# Side-chain replacements in a minibinder against a Leptospirillum peroxiredoxin family protein

The target is a peroxiredoxin family protein from Leptospirillum.

Target sequence: MEKLSVVLASDEFEKLQAGCMMASVASVSGIEVNVFVTMAAMTCFRQKTVADRSFPKIGEVGQAAIRKKAPLFSDLLIQGKEMGSLKVFACALALDLIDSKLEEMVPVFDEVVGVATFLGKAEGGQVLFV

Starting binder sequence: VSDTEVAAIAQRLIYLVYRYENDPDVDDDEIDDILEEIRDEYPDSEEILSMVDRAEDVLRRQRRQ

Modelled complex:
Amino acid sequence: MEKLSVVLASDEFEKLQAGCMMASVASVSGIEVNVFVTMAAMTCFRQKTVADRSFPKIGEVGQAAIRKKAPLFSDLLIQGKEMGSLKVFACALALDLIDSKLEEMVPVFDEVVGVATFLGKAEGGQVLFV
Amino acid sequence: VSDTEVAAIAQRLIYLVYRYENDPDVDDDEIDDILEEIRDEYPDSEEILSMVDRAEDVLRRQRRQ
């Protein structure tokens, strides 16, 4: 696998953890990785939500991860960016739908893009929709 | 070296660097020993050695003077 694109669309904490673990491991392994945050997932990337751990959909596994101080999905993205090629893109439509700006989000995003631009970045690679 | 082994090492490095960045009591010598162990386990893997190099670069940027 030479390229992986991960679409994060869910506000379920455990899905965000799983998707970002796959993205970060792939990136650190030397794979080209693009992450696209859209729809409900965008709300979980708010600075206040991450800081307060106020994730609206979190179950037993997610609560255990927080209690055990495992890296959060946002931390995993930072690791993938620091130790590999991982880039993170914010969906312009999602930001507009939730009346938010990129500066309200955790500082993991490289660019605000639309779906067409992201599909172009994903071309020739594998796509995971989470 | 299999893709599974590479991925397992990548995950270990992610957690190691995260621990260093977020645990104020972390022992620098323990971290360095783990990195050396990985190098010794995979002395001929350019992929894994490159991953360890990148993790060390991150740690170096964050070590206190």

All structures and binding outcomes described here are predictions, with no experimental measurement behind them.

## The helix 1 and helix 3 face

The first design puts isoleucine in place of Gln11 and leucine in place of Arg54 in the binder. It is predicted to perform far worse against the target than the starting binder, which remains the reference, the best design so far and the basis for the next. On helix 1, Ile11 rests on target Val25, whereas glutamine lay against Met21. On helix 3, Arg54 hydrogen-bonds to the backbone of target Val28 and Met83, but leucine has no side-chain donor and only grazes Met83. Packing at target Ser29 and Ala70 also recedes. The missing hydrogen bonds are a plausible cause, although neither replacement is tested alone.

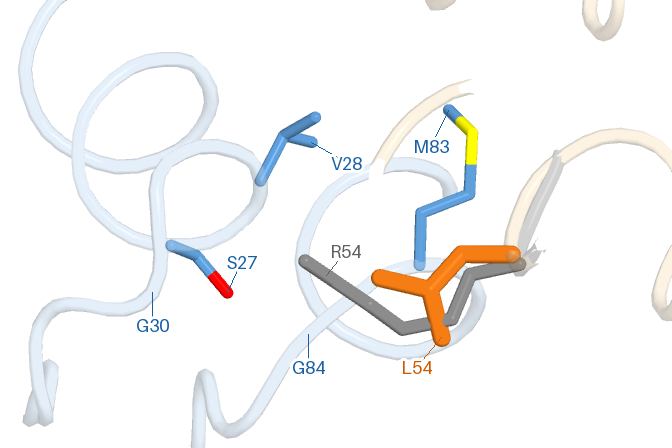
Leucine in place of binder Arg54 near target Val28 and Met83, with the old side chain gray, the new one orange and target residues blue. Only one of the repeated predictions is pictured each time, with dashes for its possible hydrogen bonds; the description keeps to bonds found in a majority of the models.

With lysine in place of Ile14 and glutamate in place of Arg61, the modelled complex binds far less tightly than the reference. Binder Ile14 nestles against target Ser24, Val25, Val28 and Gln79, while Arg61 only brushes target Glu82. The variant cannot be placed reliably on the target, so its contacts are unknown. Burying a charge in the largely nonpolar site of Ile14 is probably costly, and Glu61 may also repel target Glu82.

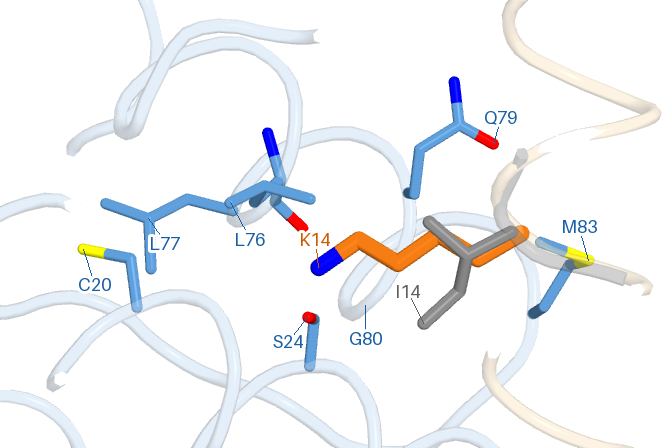
Lysine in place of binder Ile14, overlaid on the reference pose, near target Ser24, Leu76, Gln79 and Met83.

The next design has leucine in place of Val6, lysine in place of both Ile14 and Glu21, and asparagine in place of Arg54. The set amounts to a large downgrade in predicted binding. In the reference, binder Val6 touches target Ser29, and Glu21 hydrogen-bonds to target Gln79 close to the like-charged Glu82. No dependable binding geometry emerges for the variant. Disturbing both the Ile14 packing and the Arg54 hydrogen bonds could account for this.

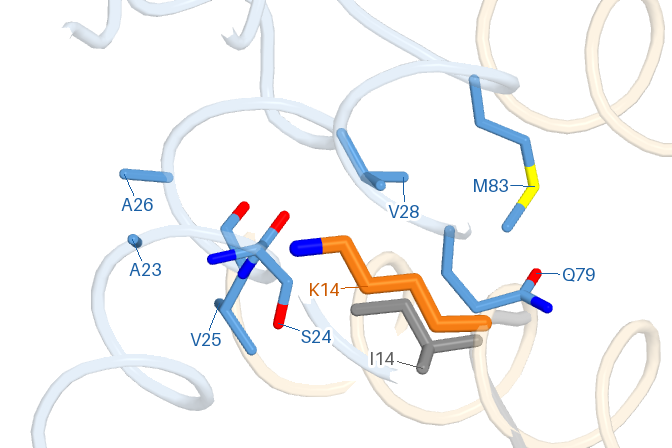
Lysine in place of binder Ile14, overlaid on the reference pose, near target Ser24, Val25, Val28 and Gln79.

For tyrosine in place of Val17, arginine in place of Tyr18, lysine in place of Arg54 and threonine in place of Val58, computed affinity falls steeply. In the reference, Val17 meets target Gln79 and Met83, Tyr18 covers target Ala70, Pro71 and Asp75, and Val58 lies against target Glu82. The variant's position is too uncertain to assign contacts. Lysine keeps the charge of Arg54 but lacks its branched array of donors, one of several possible liabilities.

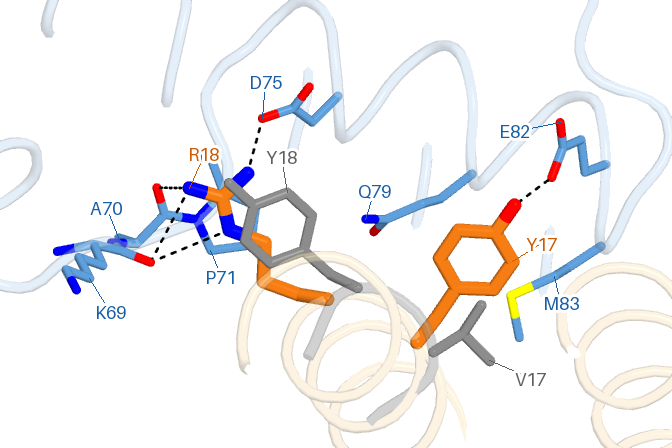
Arginine in place of binder Tyr18 and tyrosine in place of Val17, with target Pro71, Asp75, Gln79 and Met83.

## The periphery and the edge at target Ser29

The form with leucine in place of Tyr20 and aspartate in place of Glu36 is predicted to perform on a par with the reference. These positions, on helices 1 and 2, make no lasting target contact before or after. Binder Gln11 picks up target Val25, while Tyr18 loses target Ala70 and Met51 loses target Ser29, with little apparent net effect. Neither replacement is kept.

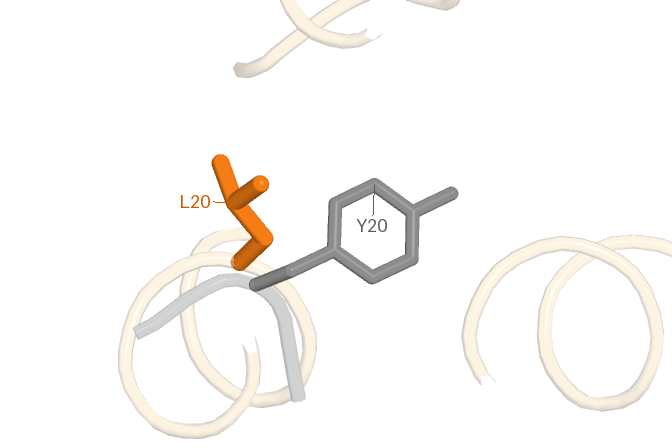
Leucine in place of binder Tyr20, with no target residue near enough to draw.

With isoleucine in place of Val6 and histidine in place of Glu47, the complex is predicted to bind more tightly than the reference. Ile6 preserves the packing on target Ser29 with a slightly larger side chain. On helix 3, Glu47 had no stable partner, whereas His47 hydrogen-bonds to the backbone of that same serine. The new bond may secure this edge of the interface, although its effect cannot be separated from that of Ile6. This design becomes the reference.

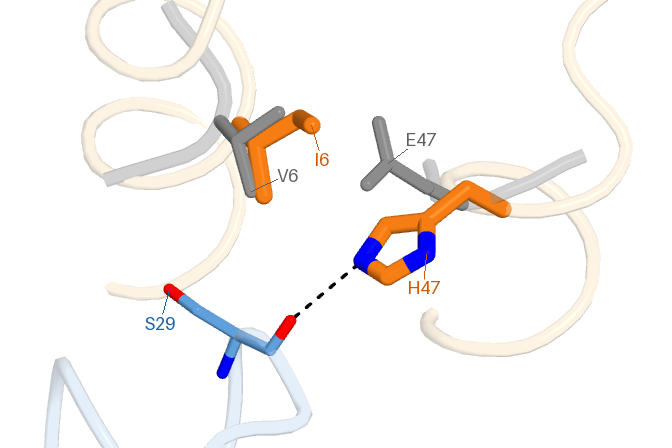
Isoleucine in place of binder Val6 and histidine in place of Glu47, beside target Ser29.

## Around target Pro71 and Met83

Phenylalanine in place of Tyr15, with aspartate in place of Ser50, can be regarded as neutral for predicted binding. Either ring at position 15 lies against target Met21 and Pro71, suggesting that the hydroxyl is dispensable. Position 50 has no persistent contact in either form, and binder Arg54 adds packing against target Met83. The reference is unchanged.

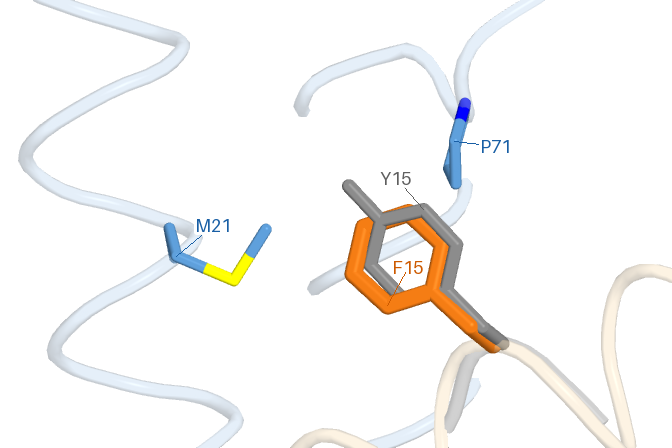
Phenylalanine in place of binder Tyr15, with target Met21 and Pro71.

For valine in place of Ala10, asparagine in place of Tyr18, lysine in place of Arg54 and valine in place of Arg61, expected affinity drops far below that of the reference. Val10 retains target Val25 and Val28 but loses Ser29, as do binder Ile6 and Met51. The small Asn18 reaches only Pro71 of the target patch that tyrosine covered. Lys54 makes neither of arginine's backbone hydrogen bonds, and Val61 gives up a faint contact with target Glu82. The decline may reflect several of these losses together.

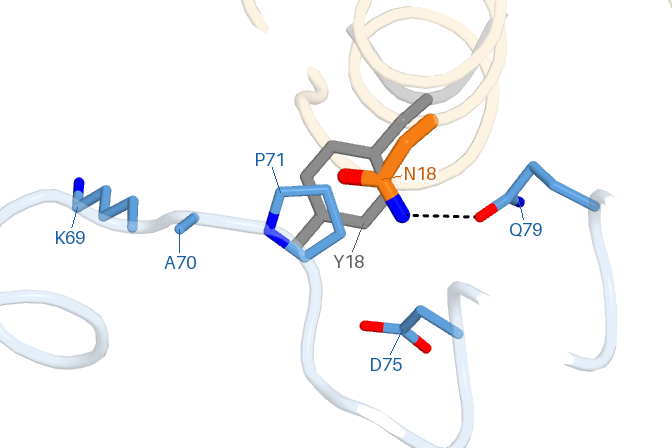
Asparagine in place of binder Tyr18, with target Ala70, Pro71 and Asp75.

Another design combines isoleucine in place of Ala7, phenylalanine in place of Val17, aspartate in place of Glu21 and methionine in place of Arg61. It is computed to perform far worse than the reference. Position 7 still skims target Val25 and Ser29, Asp21 keeps the hydrogen bond to target Gln79, and Met61 has no stable contact. Phe17 holds target Met83 but loses Gln79. Despite added packing around target Val28 and Met83, binder Arg54 no longer hydrogen-bonds to their backbone, perhaps because the bulky ring shifts the local fit.

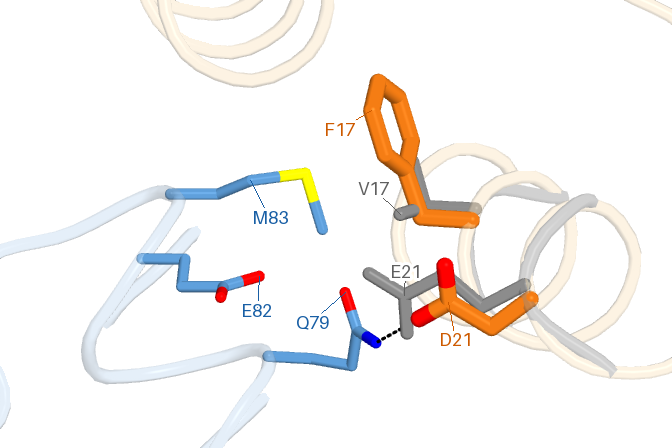
Phenylalanine in place of binder Val17 and aspartate in place of Glu21, with target Gln79, Glu82 and Met83.

## Positions outside the contact face

With alanine in place of Arg19, histidine in place of Tyr20 and valine in place of both Ile31 and Leu59, the modelled complex binds more tightly than the reference. These positions span all three helices, and none engages the target consistently before or after. Binder Arg54 gains packing on target Met83, while Glu21 loses both its hydrogen bond to target Gln79 and its proximity to Glu82. Reduced charge repulsion might contribute, but the contacts do not clearly explain the gain. All four replacements pass into the new reference.

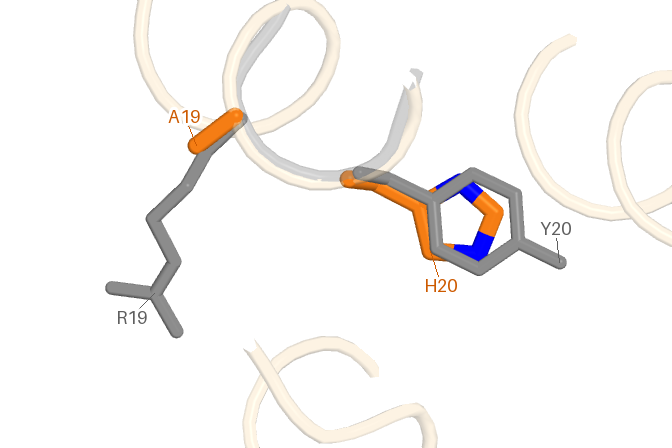
Alanine in place of binder Arg19 and histidine in place of Tyr20, with no target residue close enough to show.

## Helix 3 opposite target Glu82 and Met83

Phenylalanine in place of Arg54, with tyrosine in place of Val58, is a large downgrade in computed binding. Phe54 cannot hydrogen-bond to the target backbone and scarcely reaches Met83. Tyr58 extends valine's contact with target Glu82 to include Met83, and binder Arg61 forms a salt bridge with Glu82, but Ile14 and Val17 both lose target Gln79. The new contacts apparently cannot make up for those surrendered.

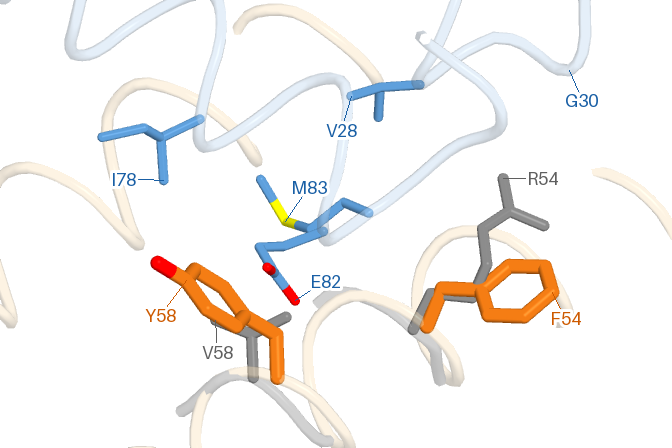
Tyrosine in place of binder Val58 and phenylalanine in place of Arg54, with target Val28, Glu82 and Met83.

## Helix 1 from target Val25 to Asp75

For phenylalanine in place of Tyr15 and tryptophan in place of Tyr18, predicted affinity stays about level, and the reference stands. Phe15 again keeps target Met21 and Pro71. Trp18 covers target Ala70, Pro71 and Asp75 but lacks the hydrogen bond that Tyr18 makes to Asp75 in the current reference. Broad aromatic coverage seems to matter more here than that bond.

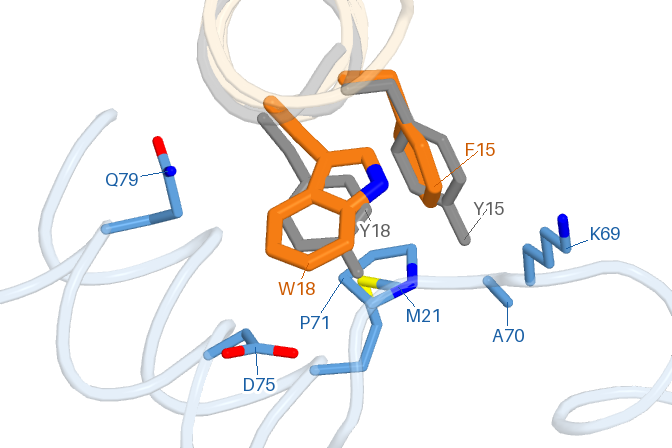
Tryptophan in place of binder Tyr18 and phenylalanine in place of Tyr15, with target Met21, Ala70, Pro71 and Asp75.

The form with lysine in place of Tyr18 and leucine in place of His47 is expected to perform far worse than the reference. Lys18 lies along target Pro71 and forms a salt bridge with Asp75, but leaves Ala70 uncovered. Leu47 loses the backbone hydrogen bond to target Ser29, and binder Ala10 also slips off that serine. The added charge pair seems insufficient to offset the combined losses.

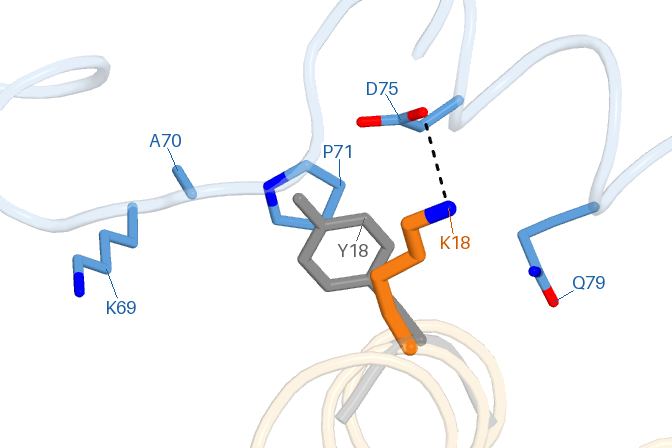
Lysine in place of binder Tyr18, with target Ala70, Pro71 and Asp75.

With lysine in place of Ala10 and phenylalanine in place of Tyr18, the complex is predicted to bind far less tightly than the reference. No trustworthy arrangement is found for it. Binder Ala10 normally fits against target Val25, Val28 and Ser29, where a long, charged side chain probably cannot be accommodated. Phenylalanine removes the hydroxyl that bonds to target Asp75, but is chemically the milder change.

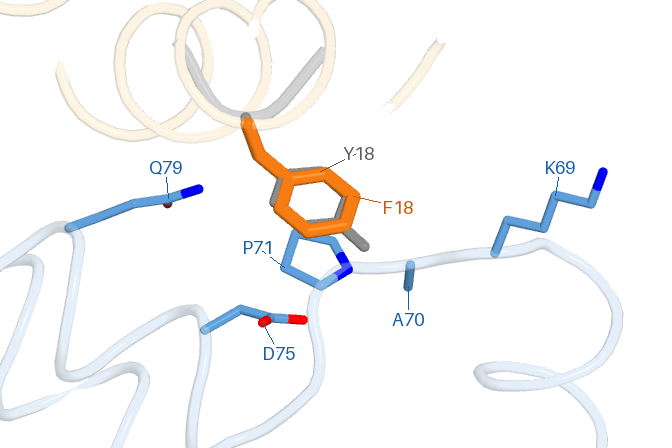
Phenylalanine in place of binder Tyr18, with target Ala70, Pro71 and Asp75.

The next design carries valine in place of Gln11, phenylalanine in place of both Leu13 and Tyr18, and histidine in place of Val58. Together they are a downgrade in predicted binding. Val11 firms up a marginal contact with target Val25, and Phe13 grazes target Val28 as well as Met83. His58 touches target Met83 in addition to Glu82, and binder Arg61 gains a salt bridge and a backbone hydrogen bond with Glu82. Phe18 keeps tyrosine's packing without the bond to target Asp75. An earlier Trp18 design tolerates losing that bond, so the contacts leave this decline largely unexplained.

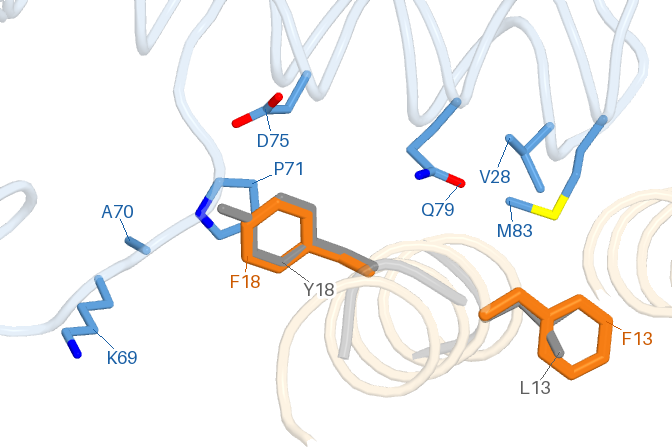
Phenylalanine in place of both binder Tyr18 and Leu13, with target Val28, Pro71, Asp75 and Met83.

For threonine in place of Ser2 and leucine in place of Gln11, computed affinity is about that of the reference. Position 2 lies in a loop and has no lasting target contact either way. Leu11 settles against target Met21 and Val25, where glutamine only brushed Val25, while binder Tyr18 loses target Ala70. These changes may cancel, and neither replacement is carried forward.

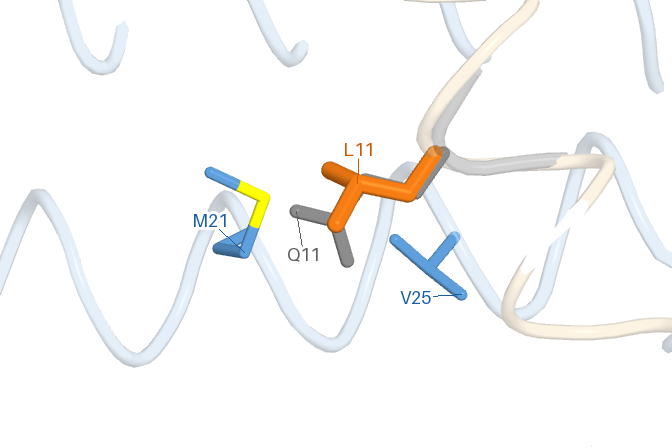
Leucine in place of binder Gln11, with target Met21 and Val25.

The form with tryptophan in place of Tyr18 and alanine in place of Asp57 is predicted to perform on a par with the reference, which is retained. Trp18 reproduces tyrosine's packing on target Ala70, Pro71 and Asp75, this time also hydrogen-bonding to Asp75. Position 57, on helix 3, has no stable target partner in either design. The larger ring appears to fit without adding an advantage.

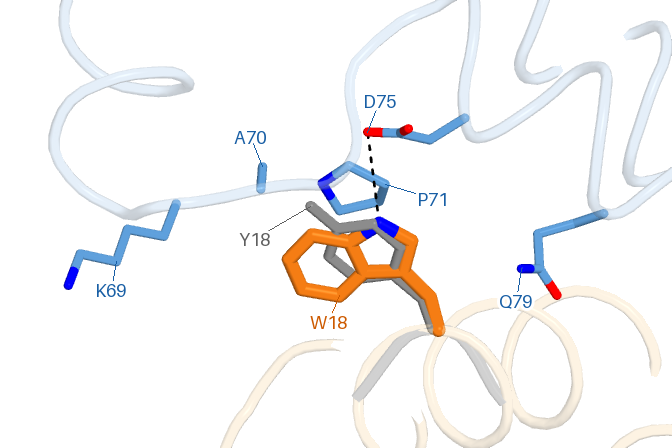
Tryptophan in place of binder Tyr18, with target Ala70, Pro71 and Asp75.

## The whole interface

The best design overall has isoleucine in place of Val6, alanine in place of Arg19, histidine in place of Tyr20 and Glu47, and valine in place of Ile31 and Leu59. It is predicted to bind better than the starting binder, through a confidently modelled interface.

Final binder sequence: VSDTEIAAIAQRLIYLVYAHENDPDVDDDEVDDILEEIRDEYPDSEHILSMVDRAEDVVRRQRRQ

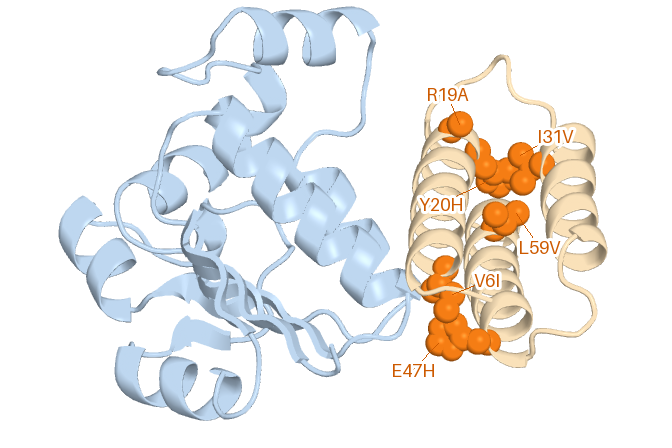
The final complex, with the target pale blue, the binder pale orange and side chains that differ from the start as orange spheres.

On binder helix 1, the predictions favor compact nonpolar side chains: a small Ala10 against target Val25, Val28 and Ser29, Ile14 against target Ser24, Val25, Val28 and Gln79, and Val17 against target Gln79 and Met83. They favor aromatic rings around target Pro71, with tyrosine or phenylalanine at binder position 15 and tyrosine or tryptophan at 18.

On helix 3, they favor side chains that hydrogen-bond to the target backbone. Arg54 does so at target Val28 and Met83, and every design that replaces it fares far worse. His47 does so at target Ser29, where binder Ile6 and Met51 add packing, while Val58 rests on target Glu82. Changes outside the contact face can also improve predicted binding.

The predictions disfavor designs with lysine at binder position 10 or 14, an aromatic ring at 17, a nonaromatic residue at 18, or extra contacts gained at the expense of the Arg54 hydrogen bonds. Because every design changes several residues at once, these preferences for individual positions remain inferences.